# Mutating a nanobody against profilin

The target is profilin from Sordariomycetes.

Target sequence: MSWQAYVDDSLVKSGHIDKAAIISVAGDSVWATSAGFTIKPEEMKNIANIVTGAAGASDKALAEGVHVGGERYVVFKSEDRSLYGRQGRTGILAVKTTQAILVGHYGEGVQAGNAAQTVEALADYLIKVGY

Starting nanobody, numbered sequentially along the chain: QVQLVESGGGLVQAGGTLKLSCAASGSIDLIYSLAWYRQAPGKQRELVASILFNGLTDYADSVKGRFTISKDNAENTLYLRMNSLKPEDTAVYYCKARLPLSYGGGDYWGQGTQVTVSS

The predicted pose of the binder on its target:
């Protein structure tokens, strides 16, 4: 069992997420990622600040958006452990667990709600089993 | 430290239906994935169907549309309902559980149950 299996089998294979990553909750290391899905170090740290509740981070994200892979997403939800952003008909989802942050991208033709449910369900499972 | 016990195998005529059960010694709601494998004499063990913690299923092409994997968390039991059985479905069927990394990440297998499909 590997961290890459969570990305590949429970996120991407769902059909609702086309690229995903799992990073440390501190935002400083990548545990697994899809081929070609590269989150820059400053982007990971920013995501971590937002989903862990660092002062002002959520408000700044809602006002200015977030960057993932160099692409800017307009944030439409930033509360508790979850950050949802969109870019046209595509979007990004970041959800914190106890030890990790799940980052998922959905492409055109995917309902954002289904993508969010897929990532949130894995987050719930990881928390339940101690991550 | 998960024990798995298969049951429900037997002899059935082609075109028939059979339902396999796999009882687990612990809560299956914490198990990452559950699966059925089969092994015919002289062949390698092959994946038949799998189900993840979130209900996502996968099937071998040879059984799609005929077999259905399901689980019951309250009964700690995995099922395989096999419809339209063919002689080539004859095999020993094994239940497999994969635990999350926090629980050691290991694979656990049952002893197998024989399914024989006669023409």
């Amino acid at each position: 069992m590997s961290w890459q299996a969570y990305v590949d089998d429970s996120l991407v294979k769902s059909g609702h997420i086309d690229k995903a990553a799992i990073i440390s909750v501190a935002g400083d290391s990548v545990w697994a990622t899809s081929a070609g899905f590269t989150i820059k170090p400053e982007e990971m740290k920013n995501i971590a600040n937002i989903v862990t509740g660092a002062a002002g981070a959520s408000d700044k994200a809602l006002a200015e958006g977030v960057h993932v892979g160099g692409e800017r997403y307009v944030v439409f939800k930033s509360e508790d452990r979850s950050l949802y952003g969109r870019q046209g008909r595509t979007g990004i989802l970041a959800v914190k667990t106890t030890q990790a942050i799940l980052v998922g991208h959905y492409g055109e033709g995917v309902q954002a709600g289904n993508a969010a449910q897929t990532v949130e369900a894995l987050a719930d499972y990881l928390i339940k089993v101690g991550y | 430290q998960v024990q798995l016990v298969e049951s429900g195998g037997g002899l059935v005529q082609a075109g028939g239906t059979l339902k396999l059960s796999c009882a687990a010694s612990g809560s299956i709601d914490l198990i990452y994935s559950l699966a059925w494998y089969r092994q015919a004499p002289g062949k390698q063990r092959e994946l038949v169907a799998s189900i993840l913690f979130n209900g996502l299923t996968d099937y071998a092409d040879s059984v799609k549309g005929r077999f259905t994997i399901s689980k019951d968390n309250a009964e700690n039991t995995l099922y395989l309902r096999m419809n339209s059985l063919k002689p080539e479905d004859t095999a020993v069927y094994y239940c497999k559980a994969r635990l999350p990394l926090s629980y050691g990440g290991g694979d656990y297998w049952g002893q197998g149950t024989q399914v024989t499909v006669s023409s």

All structures and outcomes here are computed predictions, and none has been tested experimentally.

## Round 1: Ile31 to Phe, Leu101 to Met

This variant's predicted engagement with the target intensifies, and it becomes the reference, the design that later mutations build on and are compared with. In the binder's CDR1 loop, position 31 only grazes target Tyr125 with either side chain, and Tyr32 stops packing against that residue. In CDR3, Leu101 contacts target Met1, Trp3 and Tyr131, whereas Met101 keeps only Met1. These thinner contacts do not explain the gain.

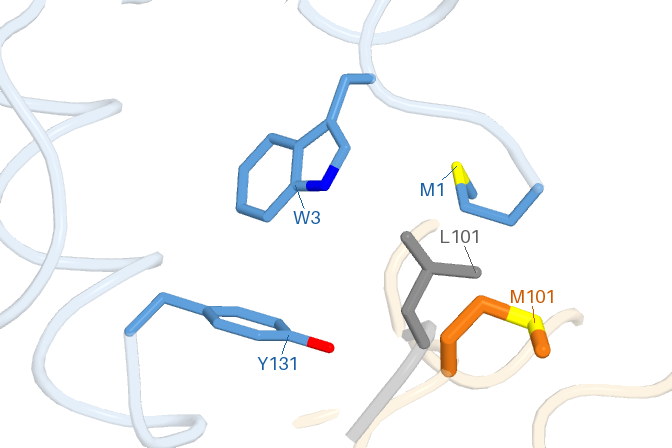
Leu101 to Met, with the old side chain gray, the new one orange, and target Met1, Trp3 and Tyr131 blue. Each close-up shows one of several predicted models, with close polar atoms joined by dashes; the text counts only contacts that most of the models share.

## Round 2: Tyr32 to Asn, Tyr103 to Lys

In our computational screen, this pair is predicted to weaken binding greatly, so the reference stays. Binder Tyr32 lies against target Met1 and Tyr6, and Tyr103 in CDR3 rests on target Val129. The variant cannot be placed reliably on the target. Replacing aromatic rings with polar or charged groups may remove useful packing at either site.

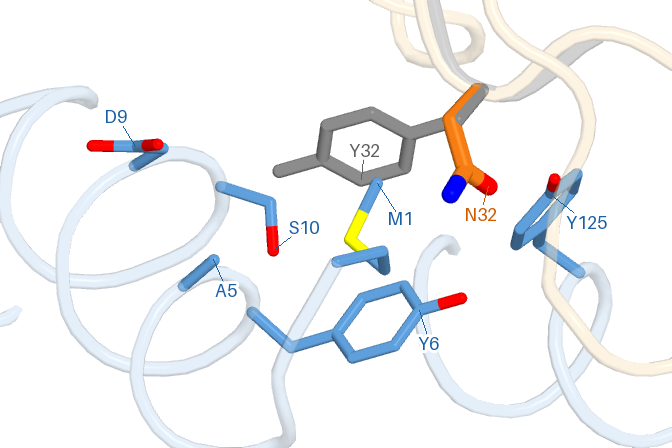
Tyr32 to Asn, laid onto the earlier design's pose, near target Met1, Tyr6 and Tyr125.

## Round 3: Asp29 to Ser, Tyr32 to Phe, Ser102 to Gly

With these mutations, the binder is expected to bind better, and all three enter the reference. Phe32 retains the tyrosine's contacts and adds packing against target Asp9 and Ser10, suggesting that the ring fits this helix better without a hydroxyl.

The gain comes despite several losses. Ser29 in CDR1 keeps a backbone hydrogen bond to target Lys128 but gives up the salt bridge. Gly102 in CDR3 loses the serine's hydrogen bonds to target Val129 and Tyr131, and binder Leu56 leaves target Lys13 and Ser14. No mutation can be credited alone.

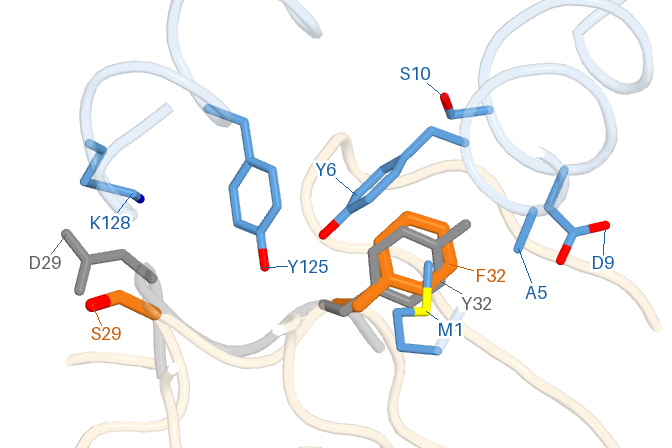
Tyr32 to Phe and Asp29 to Ser, with target Tyr6, Asp9, Ser10, Tyr125 and Lys128.

## Round 4: Met101 to Ile

The Ile101 variant's modelled engagement with the target strengthens, and it becomes the reference. After the previous round, binder Met101 already contacts target Met1, Ser2, Trp3, Tyr6 and Tyr131, where the two ends of the target chain meet. Isoleucine preserves this packing and adds a backbone hydrogen bond to target Tyr6. Its branched, less flexible side chain may settle the loop against this largely aromatic patch.

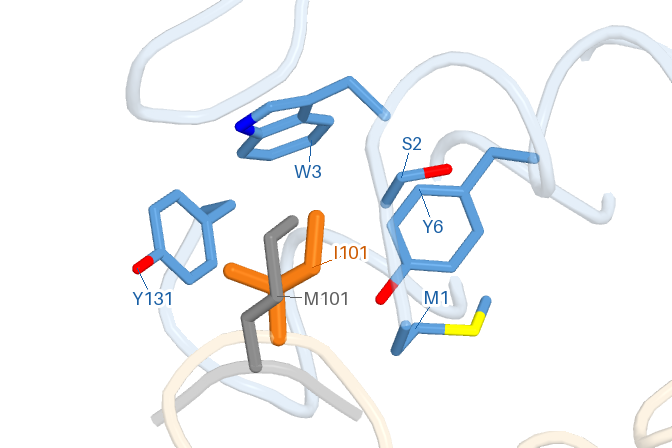
Met101 to Ile among target Met1, Ser2, Trp3, Tyr6 and Tyr131.

## Round 5: Phe32 to Tyr, Tyr103 to Arg

The screen predicts weaker binding for this pair, and neither mutation is kept. In the reference, Phe32 packs against target Met1, Tyr6, Asp9, Ser10 and now Tyr125. Tyrosine loses the packing with Asp9 and Tyr125, again suggesting that the hydroxyl fits less well. Binder Arg103 still touches target Val129, although its charge could carry a cost of its own.

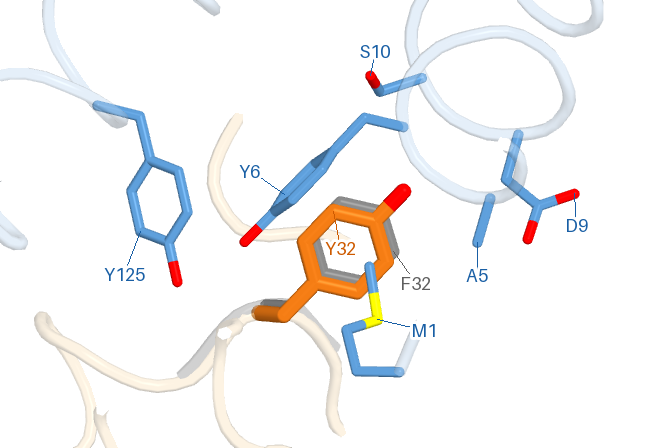
Phe32 to Tyr beside target Met1, Tyr6, Asp9, Ser10 and Tyr125.

## Round 6: Ile101 to Tyr, Gly102 to Phe

Here the binder ends up with far worse predicted binding, and the reference stands. Tyr101 contacts target Met1 and hydrogen-bonds to its backbone, but loses the rest of isoleucine's patch, including the bond to Tyr6. Binder Phe102 gains packing with target Tyr131, while Pro100 leaves target Tyr125. Adjacent large rings may be too bulky for this loop to sit as before.

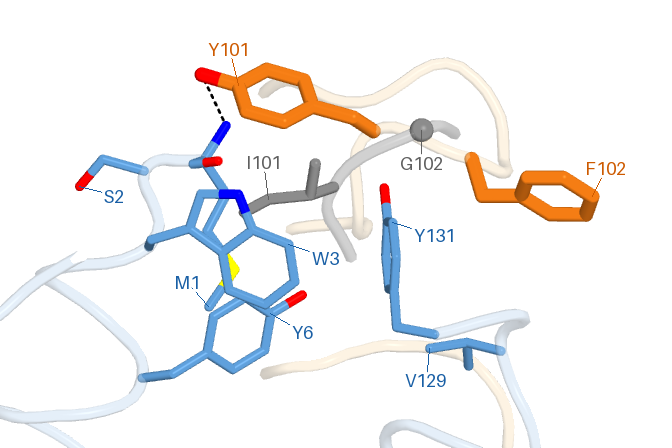
Ile101 to Tyr and Gly102 to Phe, with target Met1, Trp3, Tyr6 and Tyr131.

## Round 7: Ser29 to Tyr, Phe53 to Tyr, Leu99 to Phe

This variant's computed engagement fades sharply, and it is dropped. Binder Tyr29 adds packing against target Lys128. In CDR2, Tyr53 keeps the phenylalanine's contacts with target Ser10, Leu122 and Tyr125 and adds a hydrogen bond to Ser10. Position 99 in CDR3 only brushes target Met1, before and after. The contacts leave the decline unexplained.

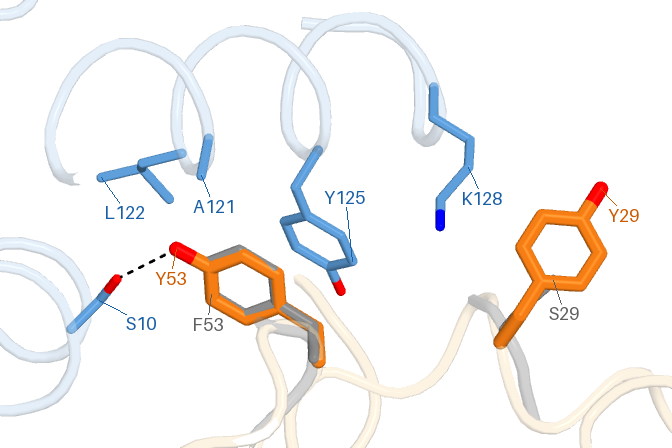
Phe53 to Tyr and Ser29 to Tyr, with target Ser10, Leu122, Tyr125 and Lys128.

## Round 8: Phe32 to Tyr, Arg98 to Glu, Ile101 to Pro

In the screen, these mutations are predicted to weaken binding severely, and none is retained. Tyr32 gains a hydrogen bond to the backbone of target Ala5 but loses packing with Asp9, Ser10 and Tyr125. In CDR3, Glu98 reverses the charge while still touching target Met1. Binder Pro101 contacts only target Met1 and loses the bond to Tyr6. Proline constrains the backbone and lacks an amide hydrogen, either of which could matter here.

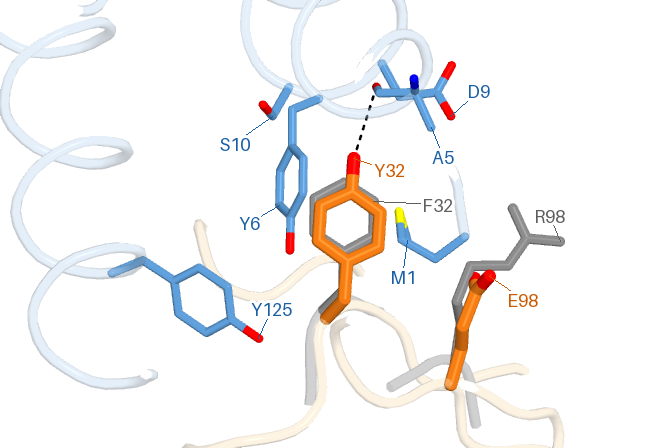
Phe32 to Tyr and Arg98 to Glu, with target Met1, Ala5, Tyr6 and Asp9.

## Round 9: Phe32 to His, Arg98 to Val

As for this pair, the binder is expected to bind far worse, so the reference is unchanged. His32 hydrogen-bonds to target Ser10, but its packing shrinks to Met1 and Tyr6. Binder Leu52 also loses target Ser10, while Val98 still reaches target Met1. A smaller, more polar ring may be a poor substitute for phenylalanine, though removing the arginine could contribute.

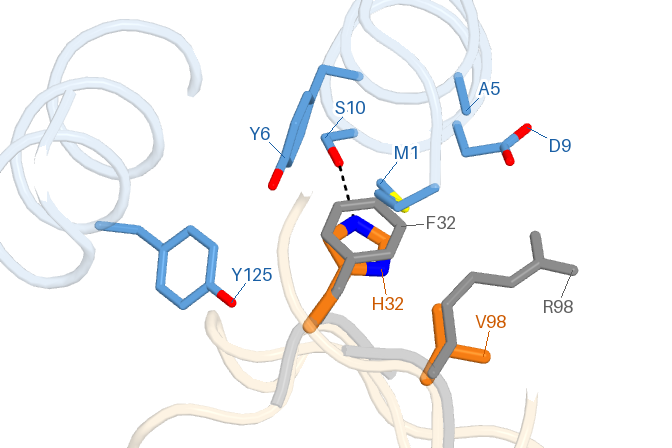
Phe32 to His and Arg98 to Val, with target Met1, Tyr6, Asp9 and Ser10.

## Round 10: Phe53 to Tyr, Pro100 to Val

Predicted engagement falls steeply for this variant, and it is set aside. Tyr53 again hydrogen-bonds to target Ser10, and Val100 in CDR3 adds target Tyr6 to the proline's partners, Tyr125 and Val129. Target Lys13 gains packing from binder Leu56 and a salt bridge from Asp58. However, Phe32 loses target Asp9, Leu52 loses target Ser10, and Ile101 loses target Trp3. Gains at the edge apparently do not offset a disturbed centre.

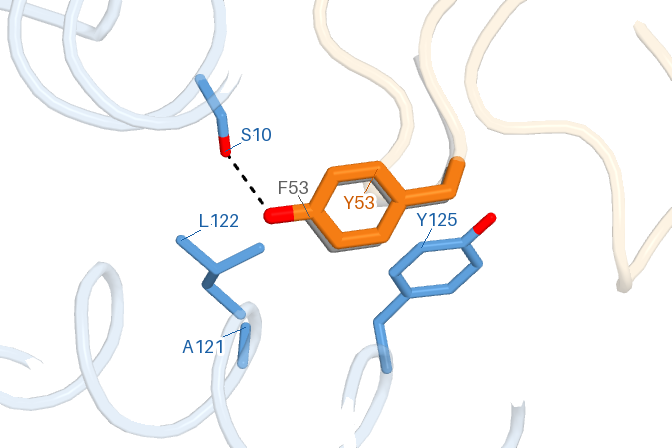
Phe53 to Tyr beside target Ser10, Ala121, Leu122 and Tyr125.

## Round 11: Phe32 to Thr, Ile101 to Met

Our screen predicts much weaker binding, and the reference holds. Both original side chains pack against target Met1 and Tyr6, but the variant has no dependable bound structure to compare. Round 4 already favors isoleucine over methionine, and threonine is probably too small to cover the surface beneath the Phe32 ring.

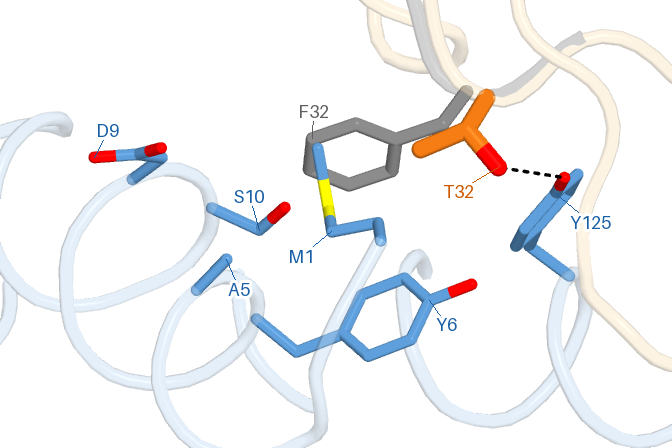
Phe32 to Thr near target Met1, Tyr6, Ser10 and Tyr125.

## Round 12: Phe32 to Leu, Leu99 to Met, Tyr103 to His

With this set, the binder ends up binding far worse in the model, and nothing carries forward. Its placement is too uncertain to assign new contacts. In the reference, Leu99 hardly meets target Met1, Tyr103 rests on target Val129, and Phe32 packs broadly. Hydrophobicity alone may be insufficient at position 32, but the accompanying mutations prevent a firm conclusion.

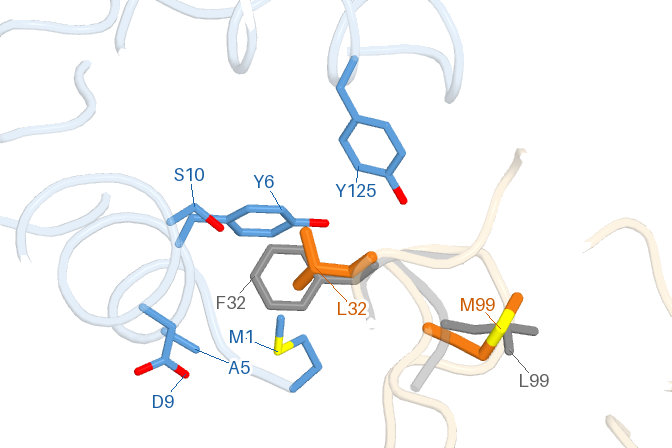
Phe32 to Leu and Leu99 to Met, with target Met1, Tyr6 and Tyr125.

## Round 13: Pro100 to Glu

The Glu100 variant's engagement is predicted to fade drastically, so proline stays. Glutamate keeps contact with target Val129 but loses Tyr125. Its neighbour Ile101 loses the backbone hydrogen bond to target Tyr6, along with packing against Tyr6 and Tyr131, although binder Leu56 picks up target Lys13. This isolated mutation suggests that proline both suits a nonpolar surface and holds the next residue in position.

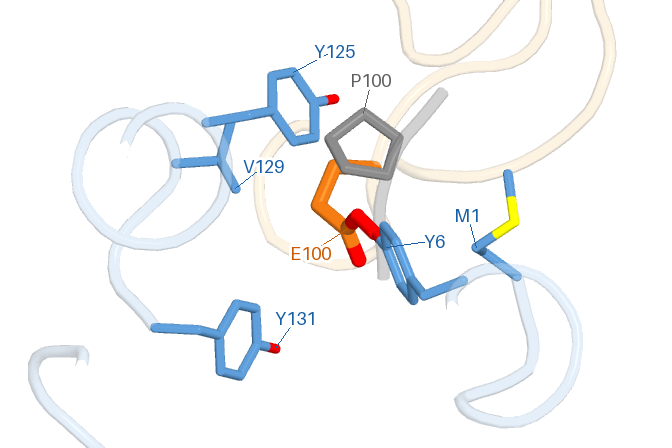
Pro100 to Glu among target Tyr6, Tyr125, Val129 and Tyr131.

## Round 14: Phe31 to Ile, Ile101 to Pro

In the screen, this pair is computed to weaken binding greatly, and it is not kept. Pro101 retains packing with target Met1 and Tyr6 but loses Ser2, Trp3, Tyr131 and the backbone hydrogen bond. Position 31 still only skims target Tyr125, yet binder Phe32 loses its backbone bond to that residue, and Leu30 shifts from target Lys128 to Val129. Both CDR1 and CDR3 appear disturbed.

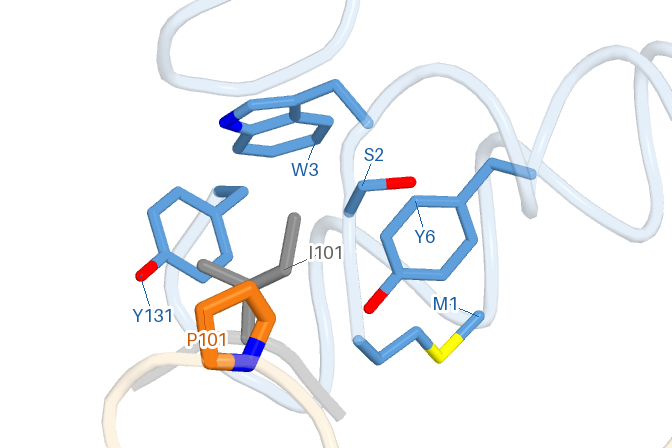
Ile101 to Pro among target Met1, Ser2, Trp3, Tyr6 and Tyr131.

## Round 15: Leu52 to Val

As for Leu52 to Val, the binder is expected to bind about as well as before, and the reference keeps leucine. This CDR2 residue lies against target Ser10, whereas the shorter valine only grazes Asp9 and Ser10. Meanwhile, binder Phe53 gains target Ala121 and Leu56 gains target Lys13. Either the leucine contact matters little or these additions compensate.

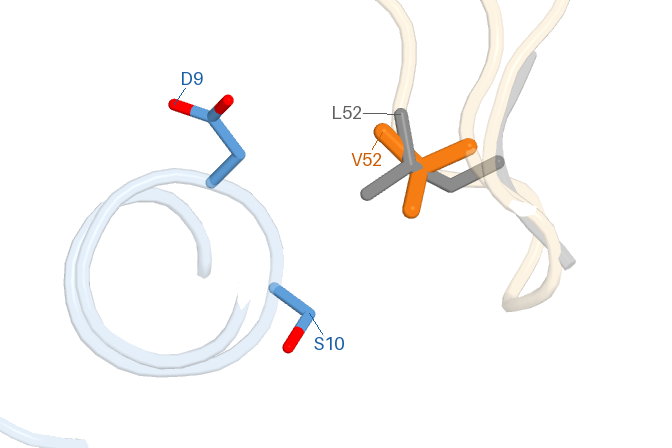
Leu52 to Val beside target Asp9 and Ser10.

## Round 16: Phe53 to Leu, Ile101 to Leu, Tyr103 to Ser

This variant's modelled engagement drops sharply, leaving the reference in place. No trustworthy bound arrangement emerges. The mutations remove the rings facing target Leu122, Tyr125 and Val129, and alter the branching of the side chain beside target Trp3. Several packing sites may suffer together, and their effects cannot be separated.

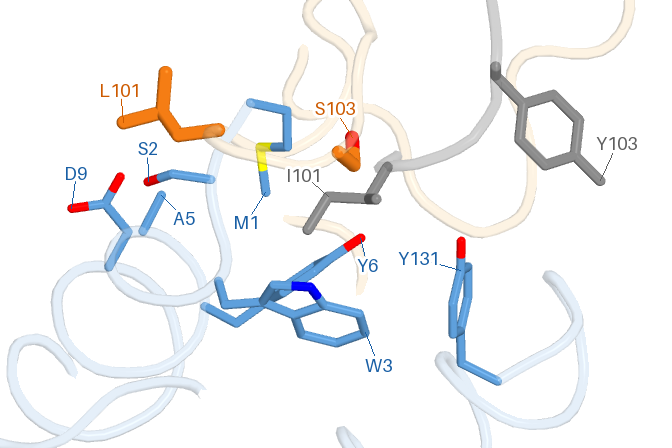
Ile101 to Leu and Tyr103 to Ser, laid onto the earlier design's pose, near target Met1, Trp3, Tyr6 and Tyr131.

## Round 17: Phe31 to Ile, Arg98 to Glu

The screen predicts weaker binding, and neither mutation is adopted. Position 31 still brushes target Tyr125, and position 98 still contacts target Met1. Despite some gains elsewhere, binder Phe53 loses target Ser10 and, as in round 14, Leu30 loses target Lys128 and Phe32 its backbone bond to target Tyr125. Phe31 may support CDR1 in this sequence, although the starting design makes those CDR1 contacts with Ile31. The charge reversal may also contribute.

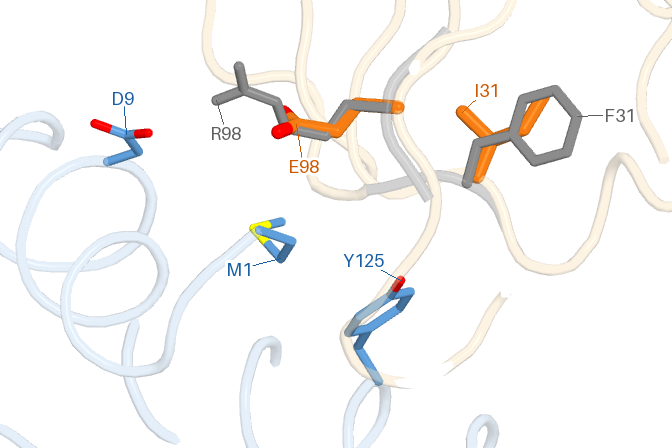
Arg98 to Glu and Phe31 to Ile, with target Met1, Asp9 and Tyr125.

## Round 18: Phe32 to Tyr, Ile101 to Pro

With this pair, the binder ends up far worse in predicted binding, and the reference remains. Tyr32 packs only against target Met1 and Tyr6, and Pro101 only against target Met1. These losses echo round 8, now without a mutation at position 98. New contacts from binder Leu56 and Asp58 to target Lys13 apparently cannot make up for them.

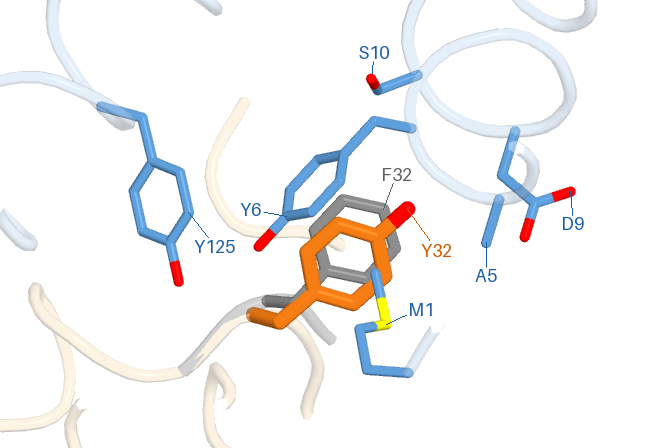
Phe32 to Tyr near target Met1, Tyr6, Asp9, Ser10 and Tyr125.

## The final design

The best design is the reference from round 4, which is predicted to bind far better than the starting nanobody and has a confidently modelled interface. It carries Asp29 to Ser, Ile31 to Phe, Tyr32 to Phe, Leu101 to Ile and Ser102 to Gly.

Final sequence: QVQLVESGGGLVQAGGTLKLSCAASGSISLFFSLAWYRQAPGKQRELVASILFNGLTDYADSVKGRFTISKDNAENTLYLRMNSLKPEDTAVYYCKARLPIGYGGGDYWGQGTQVTVSS

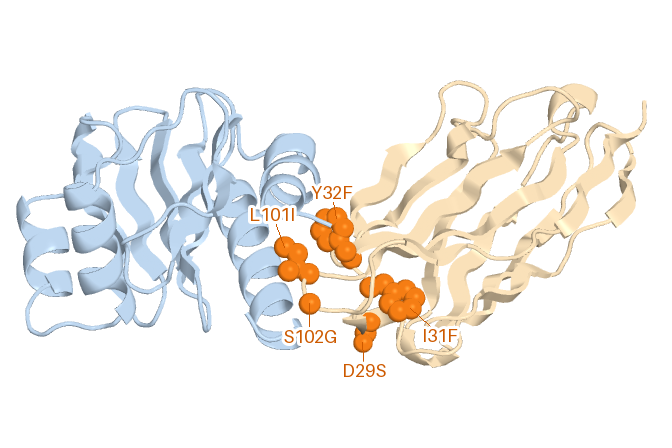
The whole final complex, with the target pale blue, the binder pale orange and side chains that differ from the start as orange spheres.

## What this target wants from a binder

The predictions favor closely fitted nonpolar side chains against the two ends of the target chain and their helices. Binder position 32 does best with phenylalanine, spanning target Met1, Tyr6, Asp9, Ser10 and Tyr125, although it is never mutated alone. Single mutations give firmer support in CDR3, favoring Pro100 against target Tyr125 and Val129, and branched Ile101 against target Met1, Trp3, Tyr6 and Tyr131.

Around this core, the favored design keeps aromatic Phe53 on target Ser10, Leu122 and Tyr125, Tyr103 on target Val129, and Arg98 on target Met1. Backbone hydrogen bonds tie CDR1 to target Tyr125 and Lys128, and Ile101 to target Tyr6. Binder position 52 tolerates the smaller valine.

The predictions argue against glutamate at binder position 100. With less certainty, because the mutations come in combinations, they also disfavor smaller or more polar residues at 32, proline or tyrosine at 101, and tyrosine at 53. They do not reward an extra side-chain hydrogen bond or salt bridge that comes at the expense of the central packing.